User: Which surface of Lachnospiraceae SecB, a preprotein translocase subunit, does this 74-residue minibinder cover?

Target: MISNFAECFVPEQEFYLDKISYNRIEKNEETQEYLLNCIDSLEATVIEDKVNLIVRRTVRFEPQEIFELTISFGVVLKIKEEKQVEYDWNSINLADEFQMNGNFVLDNIMSRISLLVAEITSSFGQNPIIVPPMIAQKN

Starting binder: GVYYLKPTGTSPKVKLEGNKLTITQEFKYIISEEDDEEFEREVEELYEEKRRGGNAEEIYERYRELVERFLRKQ

Modelled complex:
């Protein structure tokens, strides 16, 4: 669909914090084992010559106890002038494109999220929780 | 100690709704009973460098490398 996706954007990235939400949840003393879910989302919007990408990770326990933590970062990428006319950017599913070919920006974002999760989860005298600094690949 | 996540072996669930892609992955939450003093020290050094205003991109790249190395040992 798009050739050399990363090359379609100028190198400057406008990064911003979109959301941080931590909710403490009461622990059931009977629970002996937990699963942890990482729910990641990519949402991409085109406005004029720019793409706004929102990357969100929610960390949630199963059963839903202990806490729920959501961290969301946004990045604004400017489309190179020559690429703006080469593709119909409004017709492309960019969230899918970023998941497949977006590591040039996602690696940094996911590392930021992982380190922030570790900082937040260790702020209360507990050992840090290390979430993988990457989004799972589709199969 | 460090709490780390081990994938359960189930495939990630992927959902595409319009311009939003959602990926859900399930992990087993494991508490390391042995201290990994080297890993803990290296992460603390990254926090110190961050507090001193070090280069953010280098810090995050180094952190990713540390986590990948740590997970490979488990």
């Amino acid at each position: 669909m798009i050739s050399n996706f990363a090359e379609c954007f100028v190198p400057e990235q406008e990064f911003y914090l979109d959301k941080i939400s931590y909710n403490r949840i009461e622990k059931n003393e009977e629970t002996q084992e937990y699963l942890l879910n990482c729910i990641d989302s990519l949402e991409a919007t085109v406005i004029e010559d720019k793409v706004n990408l929102i990357v969100r990770r929610t960390v949630r326990f199963e059963p839903q106890e202990i806490f729920e933590l959501t961290i969301s970062f946004g990045v604004v990428l400017k489309i190179k002038e020559e690429k703006q006319v080469e593709y119909d950017w409004n017709s492309i599913n960019l969230a899918d494109e970023f998941q497949m070919n977006g590591n040039f920006v996602l690696d940094n974002i996911m590392s930021r999220i992982s380190l922030l999760v570790a900082e937040i989860t260790s702020s209360f005298g507990q050992n840090p929780i290390i979430v993988p600094p990457m989004i799972a690949q589709k199969n | 100690g460090v709490y780390y996540l081990k994938p359960t072996g189930t495939s990630p669930k992927v959902k595409l709704e319009g311009n939003k892609l959602t990926i859900t992955q399930e992990f087993k939450y494991i508490i390391s009973e042995e201290d990994d003093e080297e890993f803990e020290r290296e992460v603390e050094e990254l926090y110190e460098e961050k507090r001193r205003g070090g280069n953010a991109e280098e810090i995050y790249e180094r952190y990713r490398e540390l986590v990948e190395r740590f997970l490979r040992k488990q």

Reply: It covers an exposed strand edge, a long loop and nearby helices. The binder's third strand pairs with target L36, C38, D40 and L42, while its first strand and helices meet the loop around target I130. Its helices also reach target L115 and E119. All structures and binding outcomes here are computed estimates, with nothing measured.

User: What does Y3I do in the first round?

Reply: It is predicted to be neutral, so the starting design stays the reference, meaning the best so far. In the first strand, isoleucine keeps tyrosine's backbone hydrogen bonds to target P128 and I130 and its packing against N127 and I129. The lost packing on P128 seems dispensable.

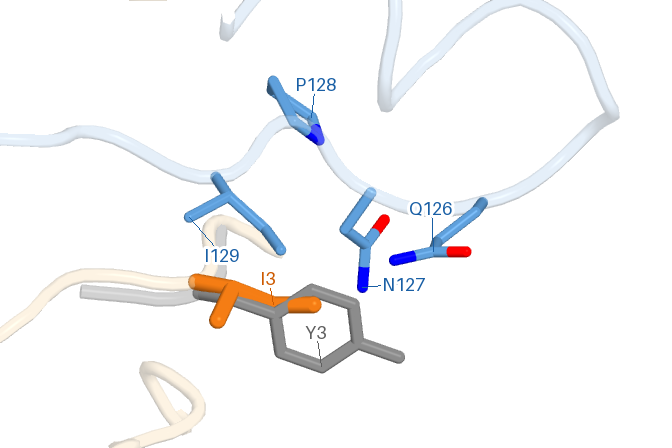
Y3I is shown beside target Q126 to I129, with the old side chain gray, the new one orange and target residues blue. These views use one predicted model apiece and draw its polar contacts as dashes; the text goes by what most predictions agree on, which may be fewer bonds.

User: And E68K, in the second helix?

Reply: It ranks about the same and is not kept. Glutamate only grazes target M134, whereas lysine rests against it, with no evident benefit.

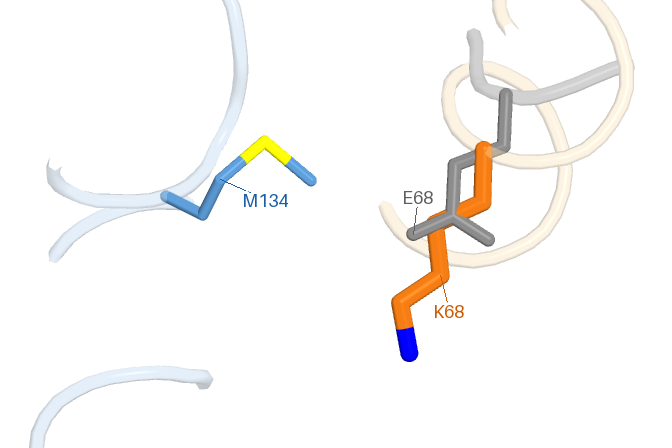
E68K is shown with target M134.

User: What about T22K+T24L, in the third strand?

Reply: The pair underperforms in silico. In the reference, binder T22 brushes target I39, D40 and S41, and T24 lies against I39. The variant cannot be placed reliably, so its contacts are unknown. Threonine suits strands, which may matter, but neither swap can be blamed alone.

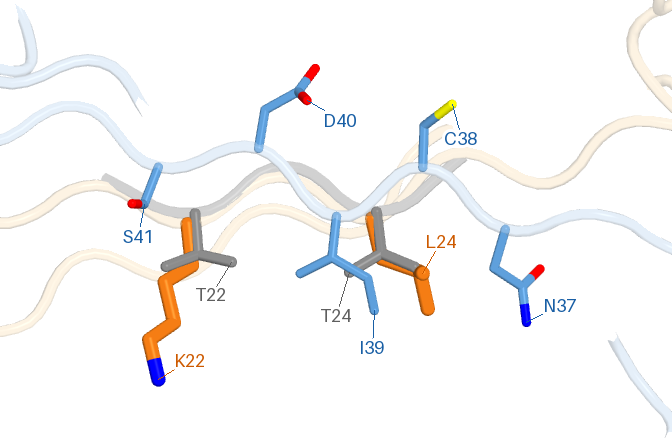
T22K+T24L is shown along target N37 to S41.

User: How does F27D+R64E fare?

Reply: Predicted affinity is far lower. Binder F27 pairs its backbone with target L36 and nestles against C38 and P132, while R64, in the second helix, touches P133 and forms a salt bridge with D107. No dependable pose emerges for the variant. An acid in a nonpolar site and another facing D107 could each be costly.

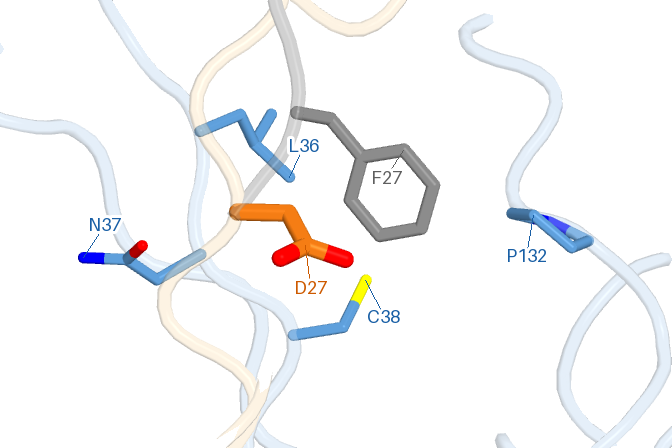
F27D, overlaid on the earlier pose, is shown with target L36, N37, C38 and P132.

User: What happens with E26Q?

Reply: It ranks far better and becomes the reference. In the third strand, glutamate sits close to the like charge of target E62. Glutamine keeps the contact with L35, removes that charge and hydrogen-bonds to N37, which plausibly explains the gain. The pose also shifts: binder F27 gains packing on target L36, and binder Y3 moves toward Q126, losing its I129 contact and backbone bond to P128.

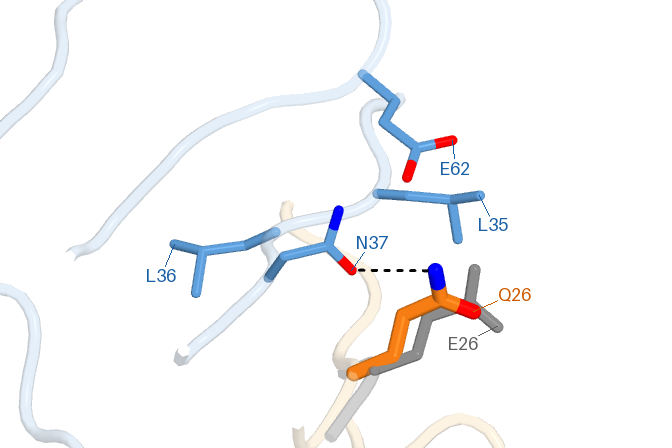
E26Q is shown with target L35, L36, N37 and E62.

User: And E40L, in the first helix?

Reply: It is predicted to be strongly deleterious. Glutamate has no lasting target contact, while leucine reaches target P128. Binder Y3 rearranges along the neighboring loop, and binder T24 loses target N37. The added contact may come at the expense of the surrounding fit.

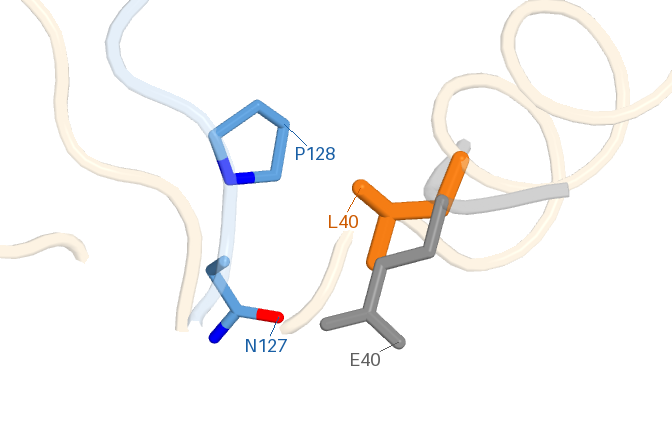
E40L is shown near target N127 and P128, with the old binder overlaid on the variant's pose.

User: What does K28R do?

Reply: Predicted affinity is essentially unchanged, so lysine stays. Either side chain forms a salt bridge from the third strand to target E33.

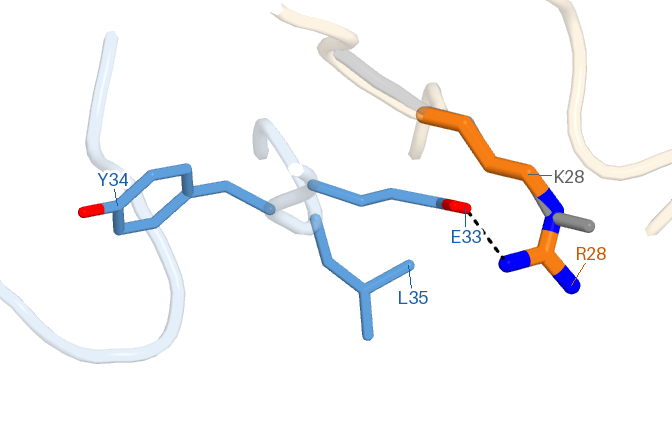
K28R is shown with target E33, Y34 and L35.

User: How about L16K+Q25E?

Reply: It outperforms the reference in silico, and both swaps are carried forward with E26Q. In the second strand, position 16 trades packing on target N93 for a salt bridge with D96. Position 25 keeps its backbone pairing with target C38 and its contact with A136. Elsewhere, binder E44 gains target P128, and binder F27 shifts its packing from L36 to C38. The salt bridge is a plausible cause, though this round does not separate the swaps.

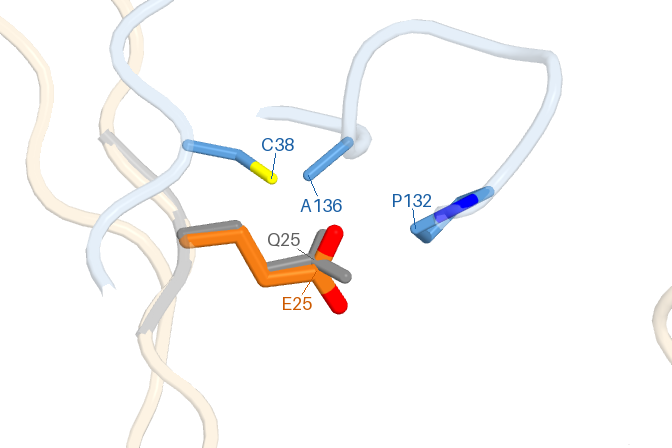
Q25E is shown with target C38, P132 and A136.

User: What comes of E40L+Y47F?

Reply: The combination ranks far worse. Leucine again meets target P128. Also in the first helix, phenylalanine keeps tyrosine's packing on target L115, A118 and E119, but loses P128 and, lacking a hydroxyl, the hydrogen bond to E119. Since E40L alone fares badly on the earlier reference, the share due to Y47F is unclear.

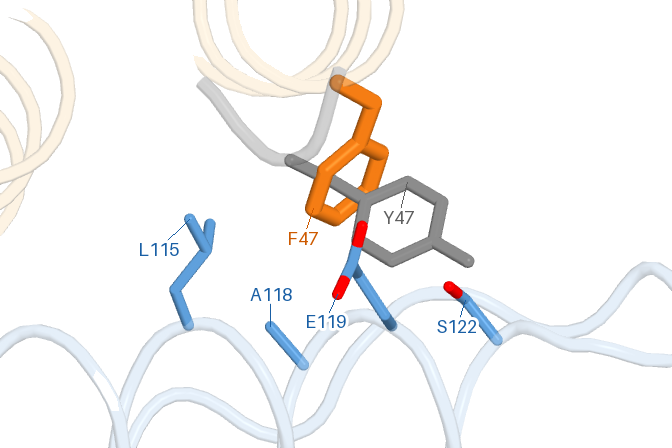
Y47F is shown with target L115, A118, E119 and S122, with the old binder overlaid on the variant's pose.

User: And I30M+L46F?

Reply: Predicted affinity is much lower. Binder I30, in the third strand, rests on target E33, and L46, in the first helix, on target I130. Neither replacement holds a steady contact. Both remain hydrophobic, so shape may be what matters at one or both sites.

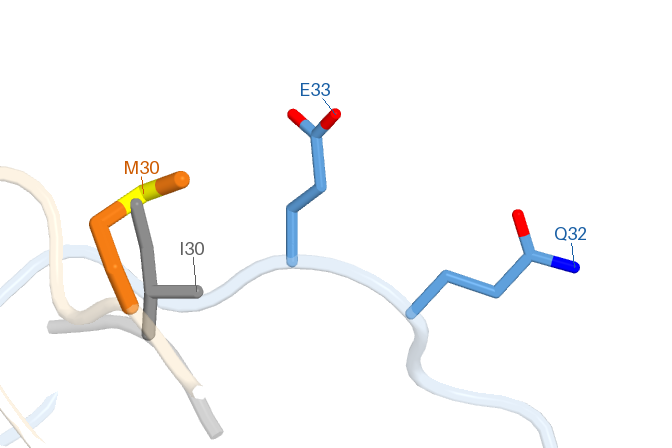
I30M is shown with target Q32 and E33.

User: What about I59V+Y60L, in the second helix?

Reply: It underperforms by a wide margin in silico. In the current reference, binder Y60 lies along target I130, V131, P132 and P133, whereas leucine meets S111 and S114 instead. Valine loses isoleucine's faint touch on I130. Taking a broad ring off this proline-rich loop is the likelier cause, but the swaps are not isolated.

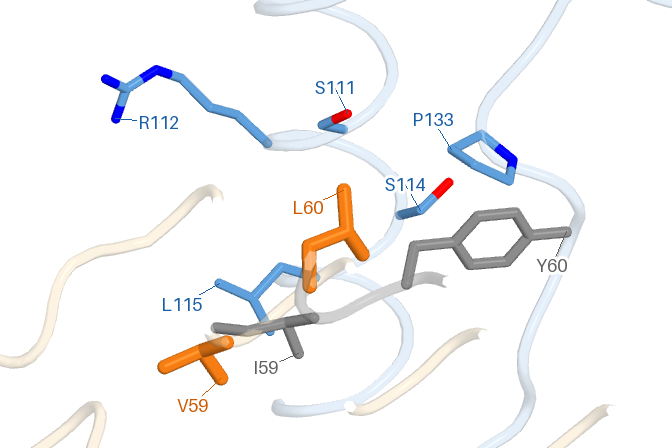
I59V+Y60L is shown with target S111, R112, S114, L115 and P133, with the old binder overlaid on the variant's pose.

User: How does E25H compare?

Reply: It ranks level with the reference, so glutamate stays. Histidine preserves the backbone pairing with target C38 and the packing on A136, suggesting that this position needs no negative charge.

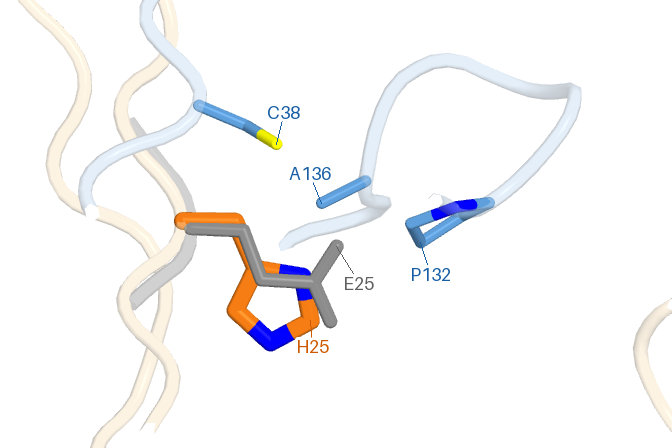
E25H is shown with target C38, P132 and A136.

User: What happens with Y47F+F70W?

Reply: This pair is predicted to be deleterious. Phenylalanine retains the packing on target L115, A118, E119 and P128 but loses the hydrogen bond to E119, which gains a salt bridge with binder R51. Position 70 has no stable target contact before or after. The missing hydroxyl is a reasonable suspect, although tryptophan could affect the binder's own fold.

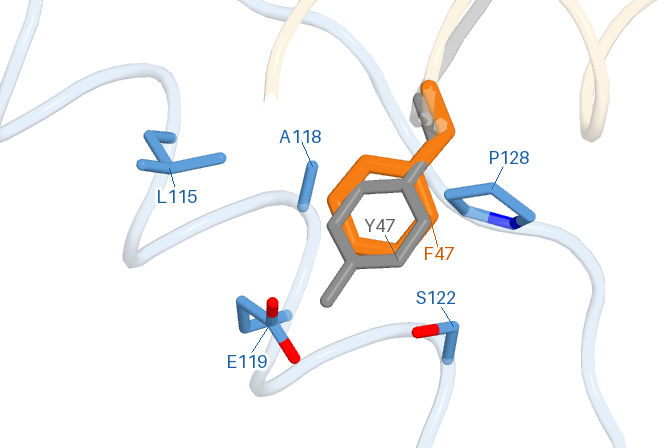
Y47F is shown with target L115, A118, E119, S122 and P128.

User: And A56I, in the second helix?

Reply: It ranks much worse. Alanine sits against target P133, and isoleucine additionally reaches S111. Meanwhile, binder L46 loses target I130 and binder K50 loses its packing on S114, as though the extra bulk props the helices out of position.

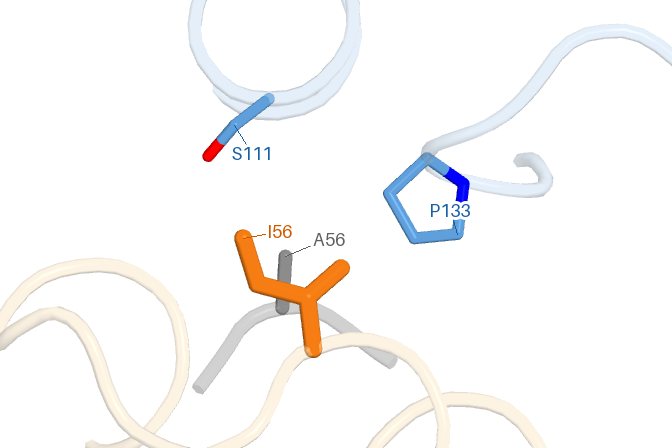
A56I is shown with target S111 and P133.

User: What does I23V do?

Reply: The swap is predicted to be neutral and is not adopted. The shorter valine loses target Q99 but keeps the strand pairing with D40 and the nonpolar contacts with I135 and A136, which appear sufficient.

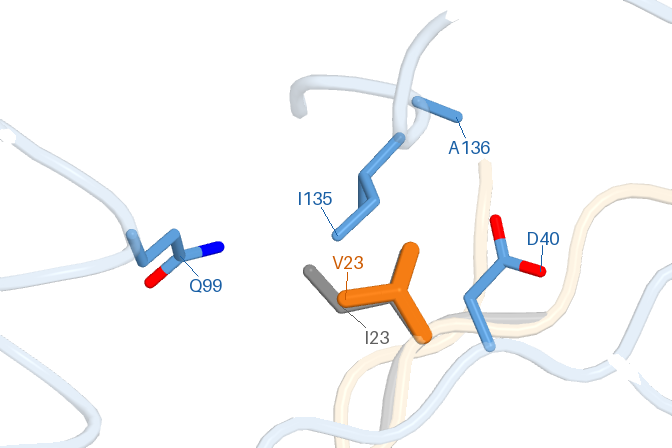
I23V is shown with target D40, Q99, I135 and A136.

User: And K28Y?

Reply: It performs about equally in silico, leaving the reference in place. The salt bridge to target E33 gives way to ring packing on L35, so one interaction may offset the other.

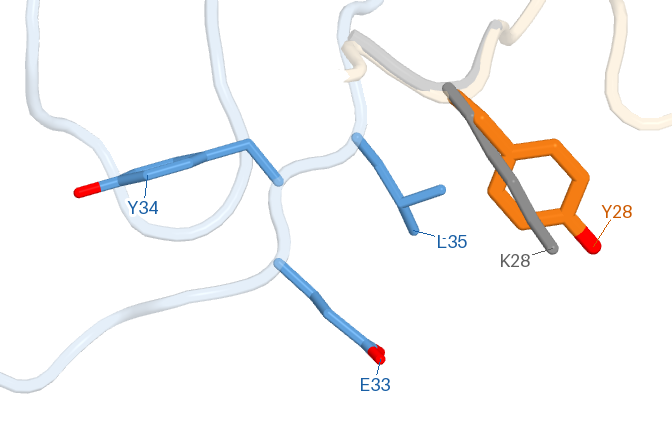
K28Y is shown with target E33, Y34 and L35.

User: Which design is best overall?

Reply: The one carrying L16K+Q25E+E26Q, whose predicted affinity is far higher than the starting binder's and whose interface is modelled with confidence.

Final binder: GVYYLKPTGTSPKVKKEGNKLTITEQFKYIISEEDDEEFEREVEELYEEKRRGGNAEEIYERYRELVERFLRKQ

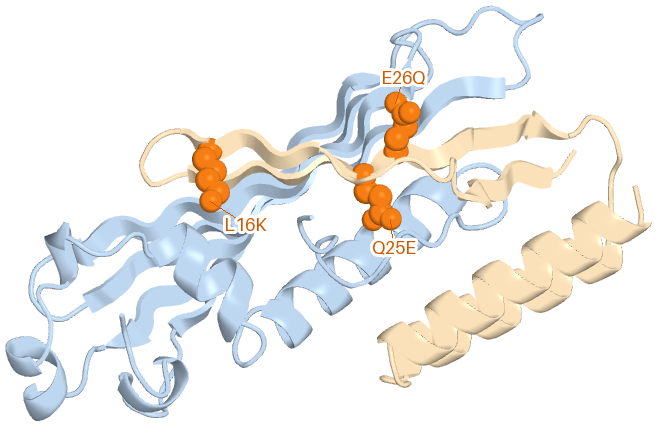
The final complex is shown with the target pale blue, the binder pale orange and the L16K+Q25E+E26Q side chains as orange spheres.

User: What does this target want from a binder?

Reply: The predictions favor a long strand paired with the target's edge through the backbones of binder positions 21, 23, 25, 27, 29 and 31. Aromatic side chains add packing, with binder F27 against target C38 and P132, and binder Y29 among Y34, L36, F61, I66 and I129. The clearest preference is for neutral, hydrogen-bonding glutamine at 26, near target N37 and E62. Lysine at 16, facing target D96, probably helps too. Positions 23, 25 and 28 tolerate the alternatives tried, as does position 3 in the starting design.

On the binder's helices, the predictions favor a small residue at 56 beside target P133. Paired swaps suggest, less firmly, keeping Y60 along the target's loop, L46 on target I130 and Y47 with its hydroxyl toward target E119, as well as T22, T24 and I30 in the binder's strand. They argue against glutamate at 26, leucine at 40, extra bulk at 56 and probably an acid at 27. Added hydrophobic contact is disfavored where it appears to disturb the fit around it.